The binder covers a surface of an Actinomycetes DUF4440 domain-containing protein made up of a helix, nearby strands and several loops.

Target sequence: MTHRPALDDPAARTTAQRVAAEFAAELQRAGEAGDADLYDHSFAADVLWGSPFGATVVGYDQLNPIHHRLMTGQVAPPSTFEVVAATTPAPGVVVAQIRRQADDPGGFSETAMYVLVERDGRWWLAAAQNTPFQPEKSPLRRTA

Starting minibinder sequence: MTAREYAEKVAKEIKKIPDVKEALRYVRQAYEDYIREHGPDMSLEEKKEVLSIFYETFFNKAIE

Co-folded model of the target and the binder:
């Protein structure tokens, strides 16, 4: 019989939720301000970033100029960031699913997976994968 | 003209625009123009598909 371990640490669940919520709030504030430096504030130097359309960007030095260009283009709609789920699969690691829902029902929305790593009391984004979000095509209805 | 055909035309036009910021604004304006002309007759699903097509063009330019 194969035992699949539960990797999540129950004692860290409150911390995982807090870390994810603070990160989501930071992204939301930065997006509202059109501030790419604030948006990338917690990104590690070697962050691995996947665009919603399959491009891969490696490193803060490559990614931050792209975020500046995206915000200058003003294509991102006003949005609300919501933590869908957060887990701690290892000490100092939070994996979170965060939804960016455009305020306009027809606006471009996405769900992204983020991997956050704690180093010396600070949480750094190690990886992200963005995916276009289309709630009407999801077989699973959202739950609060 | 389909949204894909229009977006391909937009992608060709932005190759002529060396300033990346101007090119990205061009794509956004082109999307807004398309929706203004066709949007009243489009379902929400159709509008989202069009939006995704234009966003892909936008992201591809921004990443260059």
């Amino acid at each position: 019989m194969t035992h699949r371990p539960a990797l999540d640490d129950p004692a860290a669940r409150t911390t995982a939720q807090r870390v994810a919520a603070e990160f989501a709030a930071e992204l939301q504030r930065a997006g509202e301000a059109g501030d790419a430096d604030l948006y990338d504030h917690s990104f590690a130097a070697d962050v691995l970033w996947g665009s919603p359309f399959g491009a891969t960007v490696v490193g803060y030095d490559q990614l931050n100029p792209i975020h500046h260009r995206l915000m200058t283009g003003q294509v991102a709609p006003p949005s609300t960031f919501e933590v869908v789920a957060a887990t701690t699969p290892a000490p100092g690691v939070v994996v979170a699913q965060i939804r960016r829902q455009a305020d306009d029902p027809g606006g471009f929305s996405e769900t992204a997976m983020y991997v956050l790593v704690e180093r010396d009391g600070r949480w750094w984004l190690a990886a992200a994968q963005n995916t276009p979000f289309q709630p009407e095509k999801s077989p699973l209805r959202r739950t609060a | 003209m389909t949204a894909r055909e229009y977006a391909e035309k937009v992608a060709k036009e932005i190759k002529k625009i060396p300033d990346v910021k101007e090119a990205l604004r061009y794509v956004r304006q082109a999307y807004e123009d398309y929706i203004r002309e066709h949007g009243p007759d489009m379902s929400l699903e159709e509008k989202k598909e069009v939006l995704s097509i234009f966003y892909e063009t936008f992201f591809n330019k921004a990443i260059e």

All structures here are predicted, and every binding outcome is computed from them rather than measured. Each design is compared with its parent, the best design up to that point. Residues belong to the binder unless labelled as the target's.

## Design 1: R28L/A62Q

With R28L/A62Q, computed binding goes down. In the parent, R28 on helix 2 hydrogen-bonds to the backbone of target G73, and A62 on helix 3 rests against target L70. A leucine side chain cannot form that bond, and glutamine needs more room than alanine, but without a reliable model of the complex either explanation is tentative.

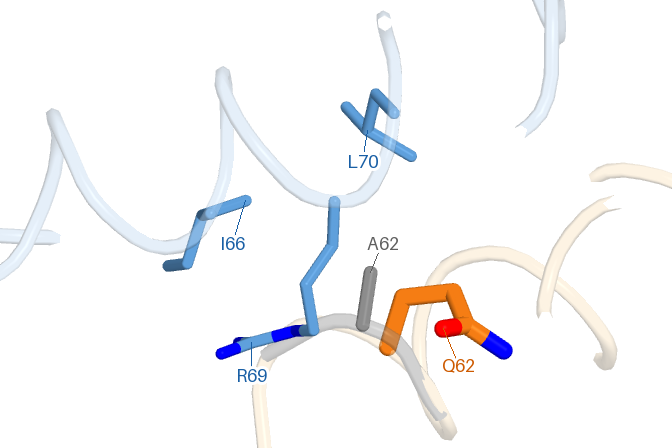
A62Q near target I66, R69 and L70, with the old side chain gray, the new one orange and target residues blue. These views use one predicted model apiece and draw its polar contacts as dashes; the discussion ignores those that don't recur across predictions.

## Design 2: E56M/A62W

E56M/A62W is predicted to destabilize the complex. The parent's E56, on helix 3, lies against target F53. Tryptophan may be too large for position 62, although the binder cannot be placed with confidence and the mutations are not separated.

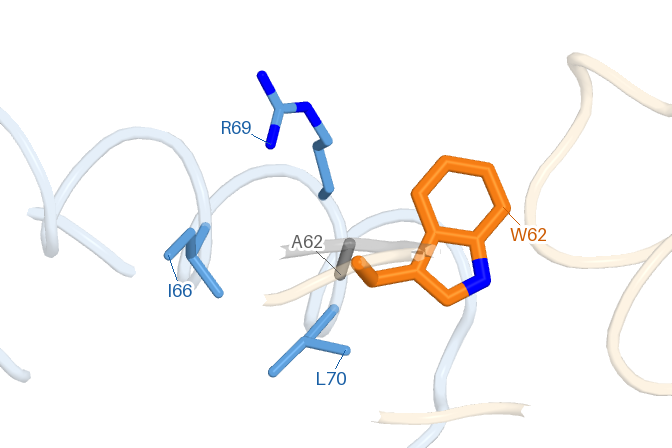
A62W beside target I66, R69 and L70.

## Design 3: K48R/L51S

Computed binding goes up sharply with K48R/L51S, and this design becomes the parent. On helix 3, R48 keeps the lysine's salt bridge to target E136 and adds hydrogen bonds with target P105 and Q134. S51 still touches target G107 and F108, and now hydrogen-bonds to the target backbone at G106 and F108. Both polar side chains appear to suit the backbone groups available here, though their shares of the gain are unknown.

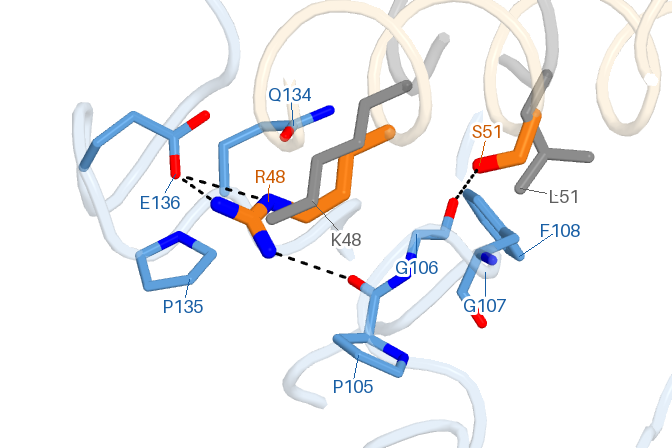
K48R/L51S with target P105 to F108 and Q134 to E136.

## Design 4: Y55F/A62Y

Y55F/A62Y sends computed binding far down. Removing the hydroxyl of Y55, on helix 3, costs a hydrogen bond to the backbone of target V75, and contacts with target F53 and P77 go too. Y62 reaches target V75 but lacks the alanine's backbone hydrogen bond to target R69. Either loss could contribute.

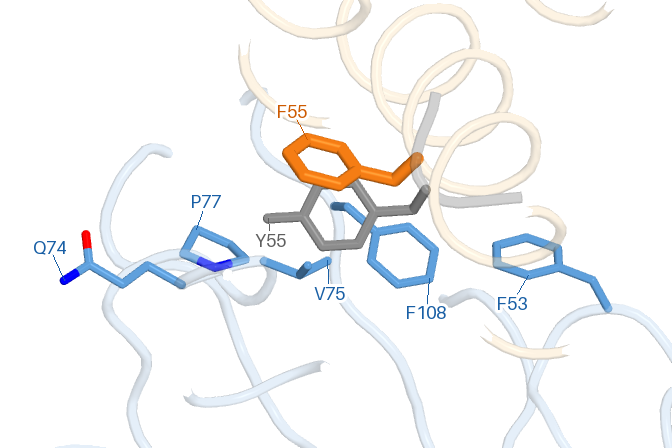
Y55F among target F53, V75, P77 and F108.

## Design 5: K21L/A62Q

K21L/A62Q is predicted to destabilize the complex severely. K21, on helix 2, touches target T72 in the parent, and the variant yields no dependable binding geometry. Both designs carrying A62Q fare badly, which casts suspicion on glutamine without isolating it.

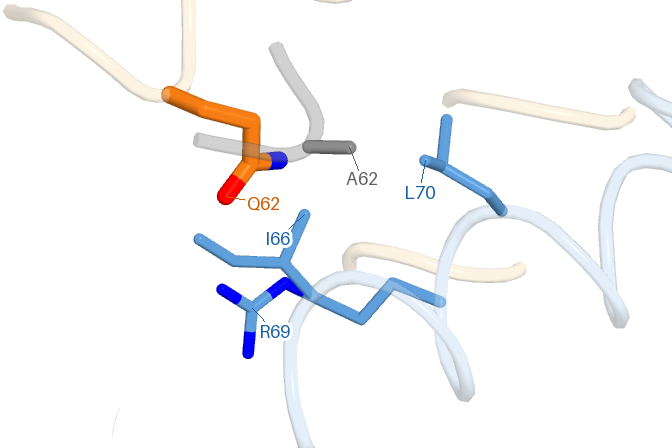
A62Q laid onto the parent's pose, near target I66, R69 and L70.

## Design 6: S51D/Y55V

Computed binding falls with S51D/Y55V. D51 keeps the hydrogen bond to target F108 but not to target G106, while the shorter V55 loses target P77 and the bond to target V75. A new salt bridge from K47 to target D104 apparently does not compensate.

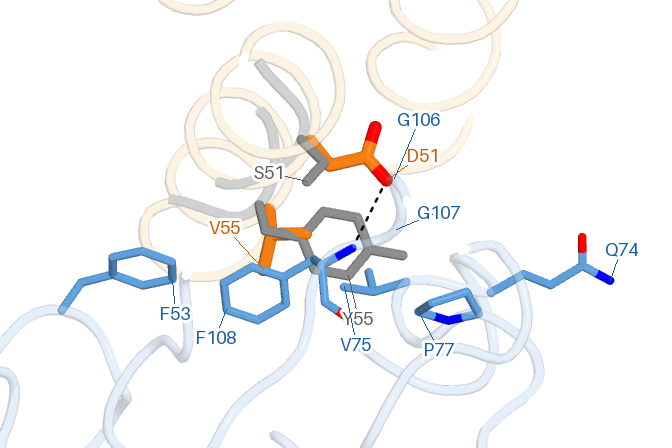
S51D/Y55V with target F53, V75, P77, G106 and F108.

## Design 7: L24G/R25K

L24G/R25K is predicted to stabilize the complex greatly, and both mutations are carried forward. L24 leans on target R69, whereas G24 only grazes target G73 and V75; position 25 is marginal before and after. V27 and R28 now meet target V75, suggesting that removing bulk lets helix 2 settle closer. The gain comes despite lost hydrogen bonds from S51 to target G106 and from Y55 to target V75.

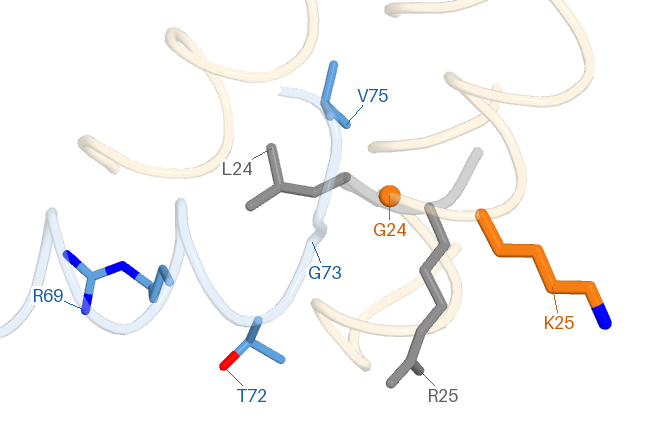
L24G/R25K facing target R69, T72, G73 and V75.

## Design 8: G24L/E49A

With G24L/E49A, computed binding drops steeply. The restored leucine contacts target R69 and G73, and V27 parts from target V75. Position 49 hardly reaches target Q134 in either form, so the likelier cause is leucine holding helix 2 away.

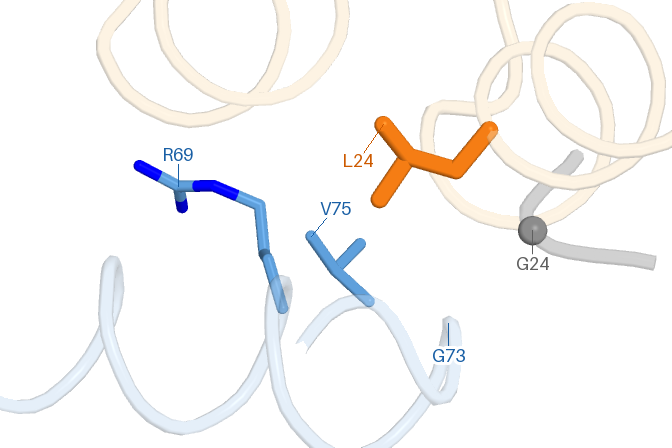
G24L against target R69, G73 and V75.

## Design 9: R48S/F58N

A large predicted destabilization follows R48S/F58N. Serine gives up the arginine's salt bridge to target E136 and its hydrogen bonds to target P105 and G106. On helix 3, F58 covers target L70, G73 and V75, of which N58 retains only the last. Polar and hydrophobic contacts thus shrink together.

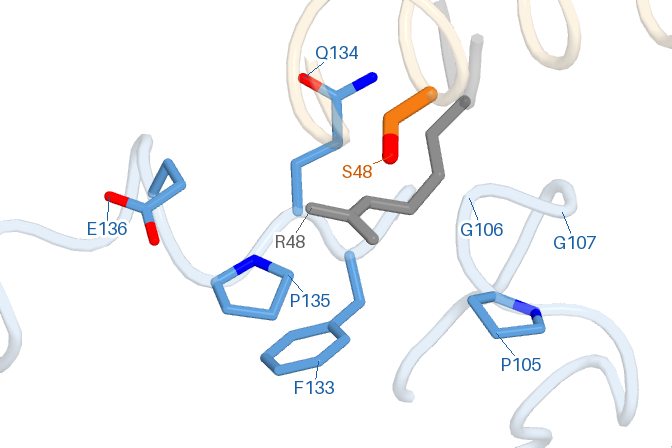
R48S with target P105, G106 and Q134 to E136.

## Design 10: S52F/F59Y

S52F/F59Y leaves computed binding about level, and the parent stays. On helix 3, F52 keeps target F108 and adds target F53 and P132. Y59 holds the phenylalanine's contacts with target S51, F53 and L70 but loses target W49. Both mutations may be tolerated, or their effects may cancel.

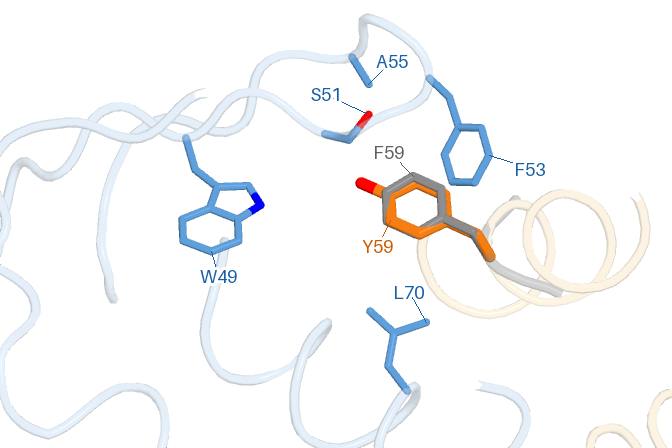
F59Y among target W49, S51, F53 and L70.

## Design 11: E56T/F59I

Computed binding goes far down with E56T/F59I. T56 still touches target F53, but I59 loses target W49, S51 and L70, and Y55 separates from target F53. Both new residues are β-branched, a shape that helices accommodate poorly, which might disturb helix 3.

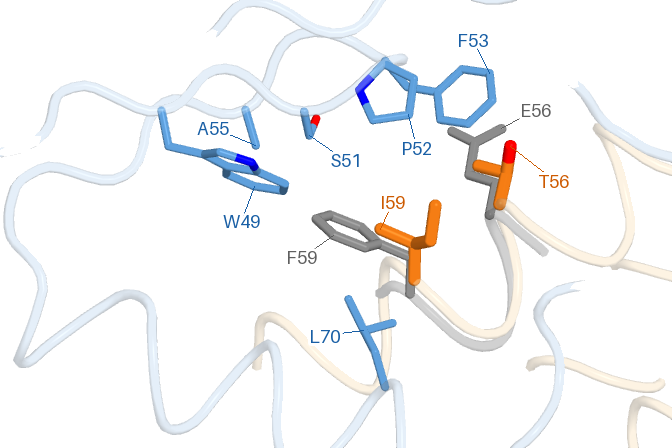
E56T/F59I near target W49, S51, F53 and L70.

## Design 12: F54L/E64D

F54L/E64D is predicted to destabilize the complex. F54 on helix 3 and the terminal E64 only skim target V75 and R69, respectively, and neither replacement makes a lasting contact. R48 loses its contact with target Q134, but the contacts offer no clear explanation.

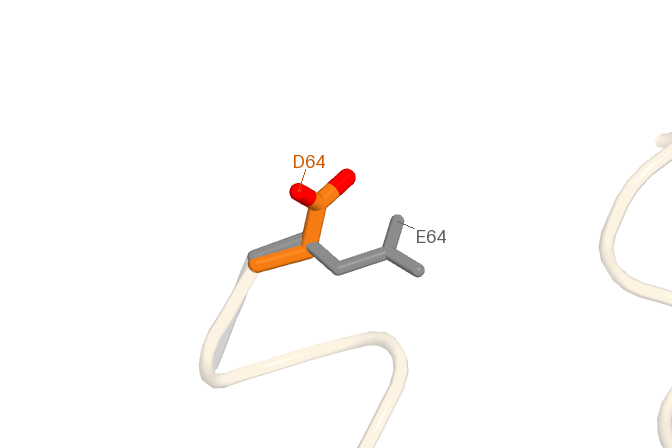
E64D, with no target residue close enough to be drawn.

## Design 13: E45Q/S52I

Computed binding is essentially unchanged by E45Q/S52I, so neither mutation is kept. On helix 3, Q45 trades a salt bridge with target K137 for contact with target E136. I52 extends beyond target F108 to target P132 and Q134, possibly offsetting the lost charge pair.

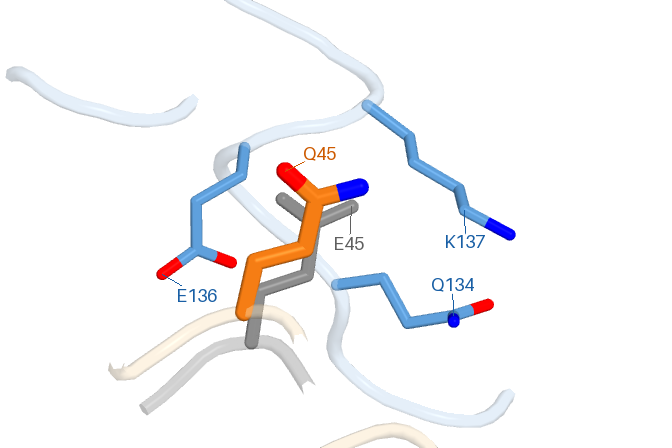
E45Q beside target Q134, E136 and K137.

## Design 14: Y55A/E56Y

Y55A/E56Y lowers computed binding. A55 retains target F53 and F108 but no longer reaches target V75 and A76. Y56 contacts only target F53, as the glutamate does, so a ring there seems no substitute for one at position 55.

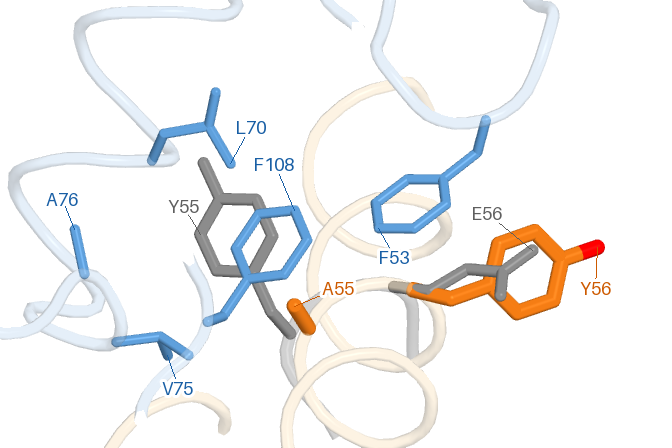
Y55A/E56Y with target F53, V75, A76 and F108.

## Design 15: K21Q/F59A

K21Q/F59A makes little difference to computed binding, and the parent is retained. Position 21 stays at the fringe of target T72. A59 loses target W49, S51 and F53 and scarcely reaches target L70. The contacts do not explain why this is tolerated, but the result suggests that losing the ring does not by itself account for design 11.

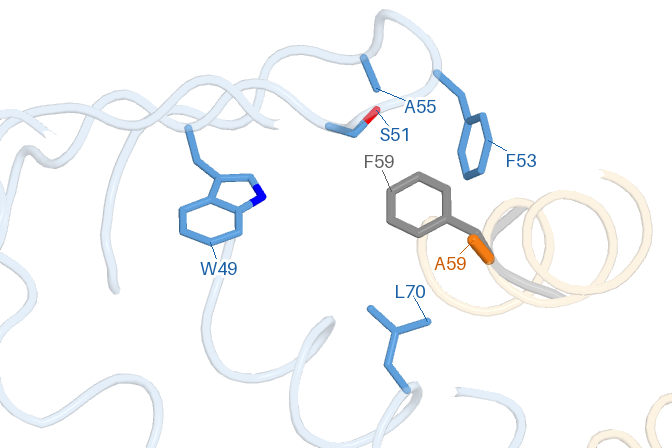
F59A near target W49, S51, F53 and L70.

## Design 16: E56D/F58R

E56D/F58R is predicted to destabilize the complex strongly. D56 stays against target F53, while R58 loses target L70 and G73, and R28 loses its hydrogen bond to the latter. As with asparagine in design 9, a polar side chain at position 58 probably suits this nonpolar patch poorly.

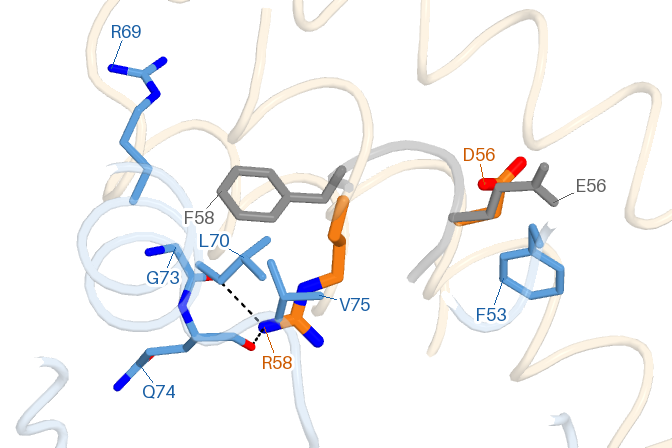
E56D/F58R with target F53, L70, G73 and V75.

## Design 17: R48A/A62Y

Computed binding declines with R48A/A62Y. A48 keeps only the main-chain hydrogen bond to target G106, which needs no side chain. Y62 lies on target R69 but gives up the backbone bond to it, along with the contact with target L70. Either mutation could be responsible.

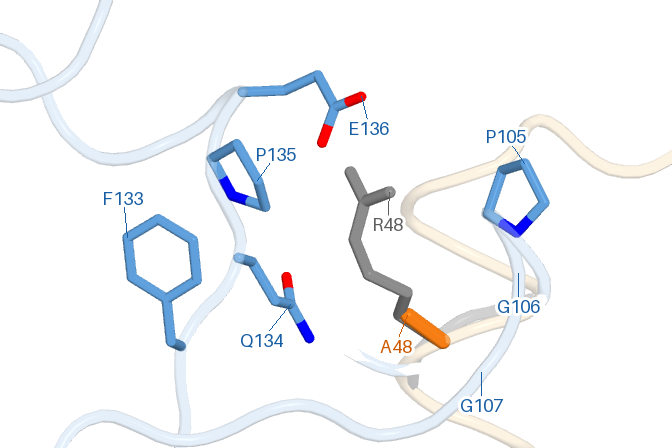
R48A with target P105, G106 and Q134 to E136.

## Design 18: R28H/S51F

R28H/S51F brings computed binding down. H28 maintains none of the arginine's contacts with target G73, Q74 and V75. F51 gains target P77 but has no hydroxyl to bond with the backbone of target F108. The added hydrophobic contact seems insufficient to cover these losses.

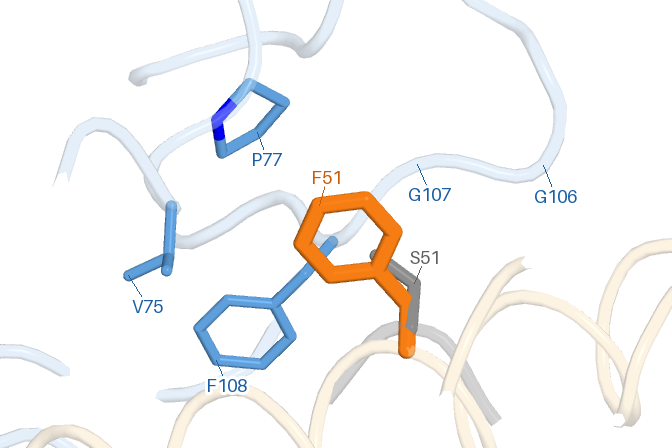
S51F among target V75, P77, G107 and F108.

## The resulting binder

The best design overall is design 7, which carries L24G/R25K/K48R/L51S. Its computed binding is far above that of the start, and its interface is modelled with confidence.

Final sequence: MTAREYAEKVAKEIKKIPDVKEAGKYVRQAYEDYIREHGPDMSLEEKREVSSIFYETFFNKAIE

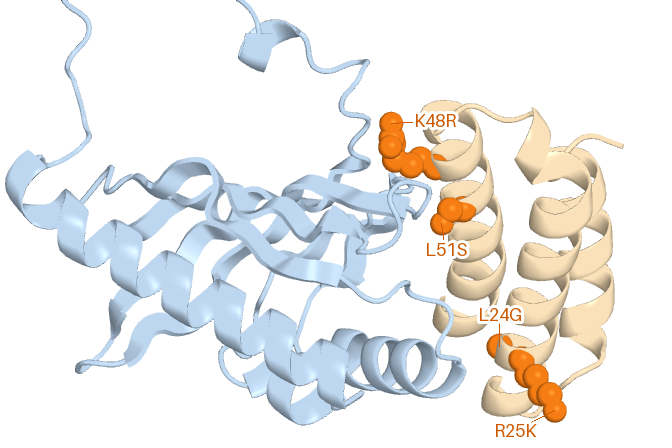
The whole final complex, with the target pale blue, the binder pale orange and side chains that differ from the start as orange spheres.

## What the target favors

Because the mutations come in pairs, preferences at single positions are inferred. On helix 3, the predictions favor arginine at 48 to bridge the target loops carrying P105 and E136, and a small hydrogen-bonding serine at 51 beside target F108. They favor aromatic residues further along, with Y55 spanning target F53, V75 and F108, and F58 covering target L70, G73 and V75. Small residues are preferred against the target helix, namely G24 and A62, together with R28 reaching the backbone of target G73.

Positions 21, 45 and 52 appear more permissive, and position 59 accepts tyrosine or alanine in the pairs tried. The predictions argue against bulk at 24 or 62, short side chains at 48 or 55, polar residues at 58, replacement of R28, and β-branched residues at 56 and 59 together.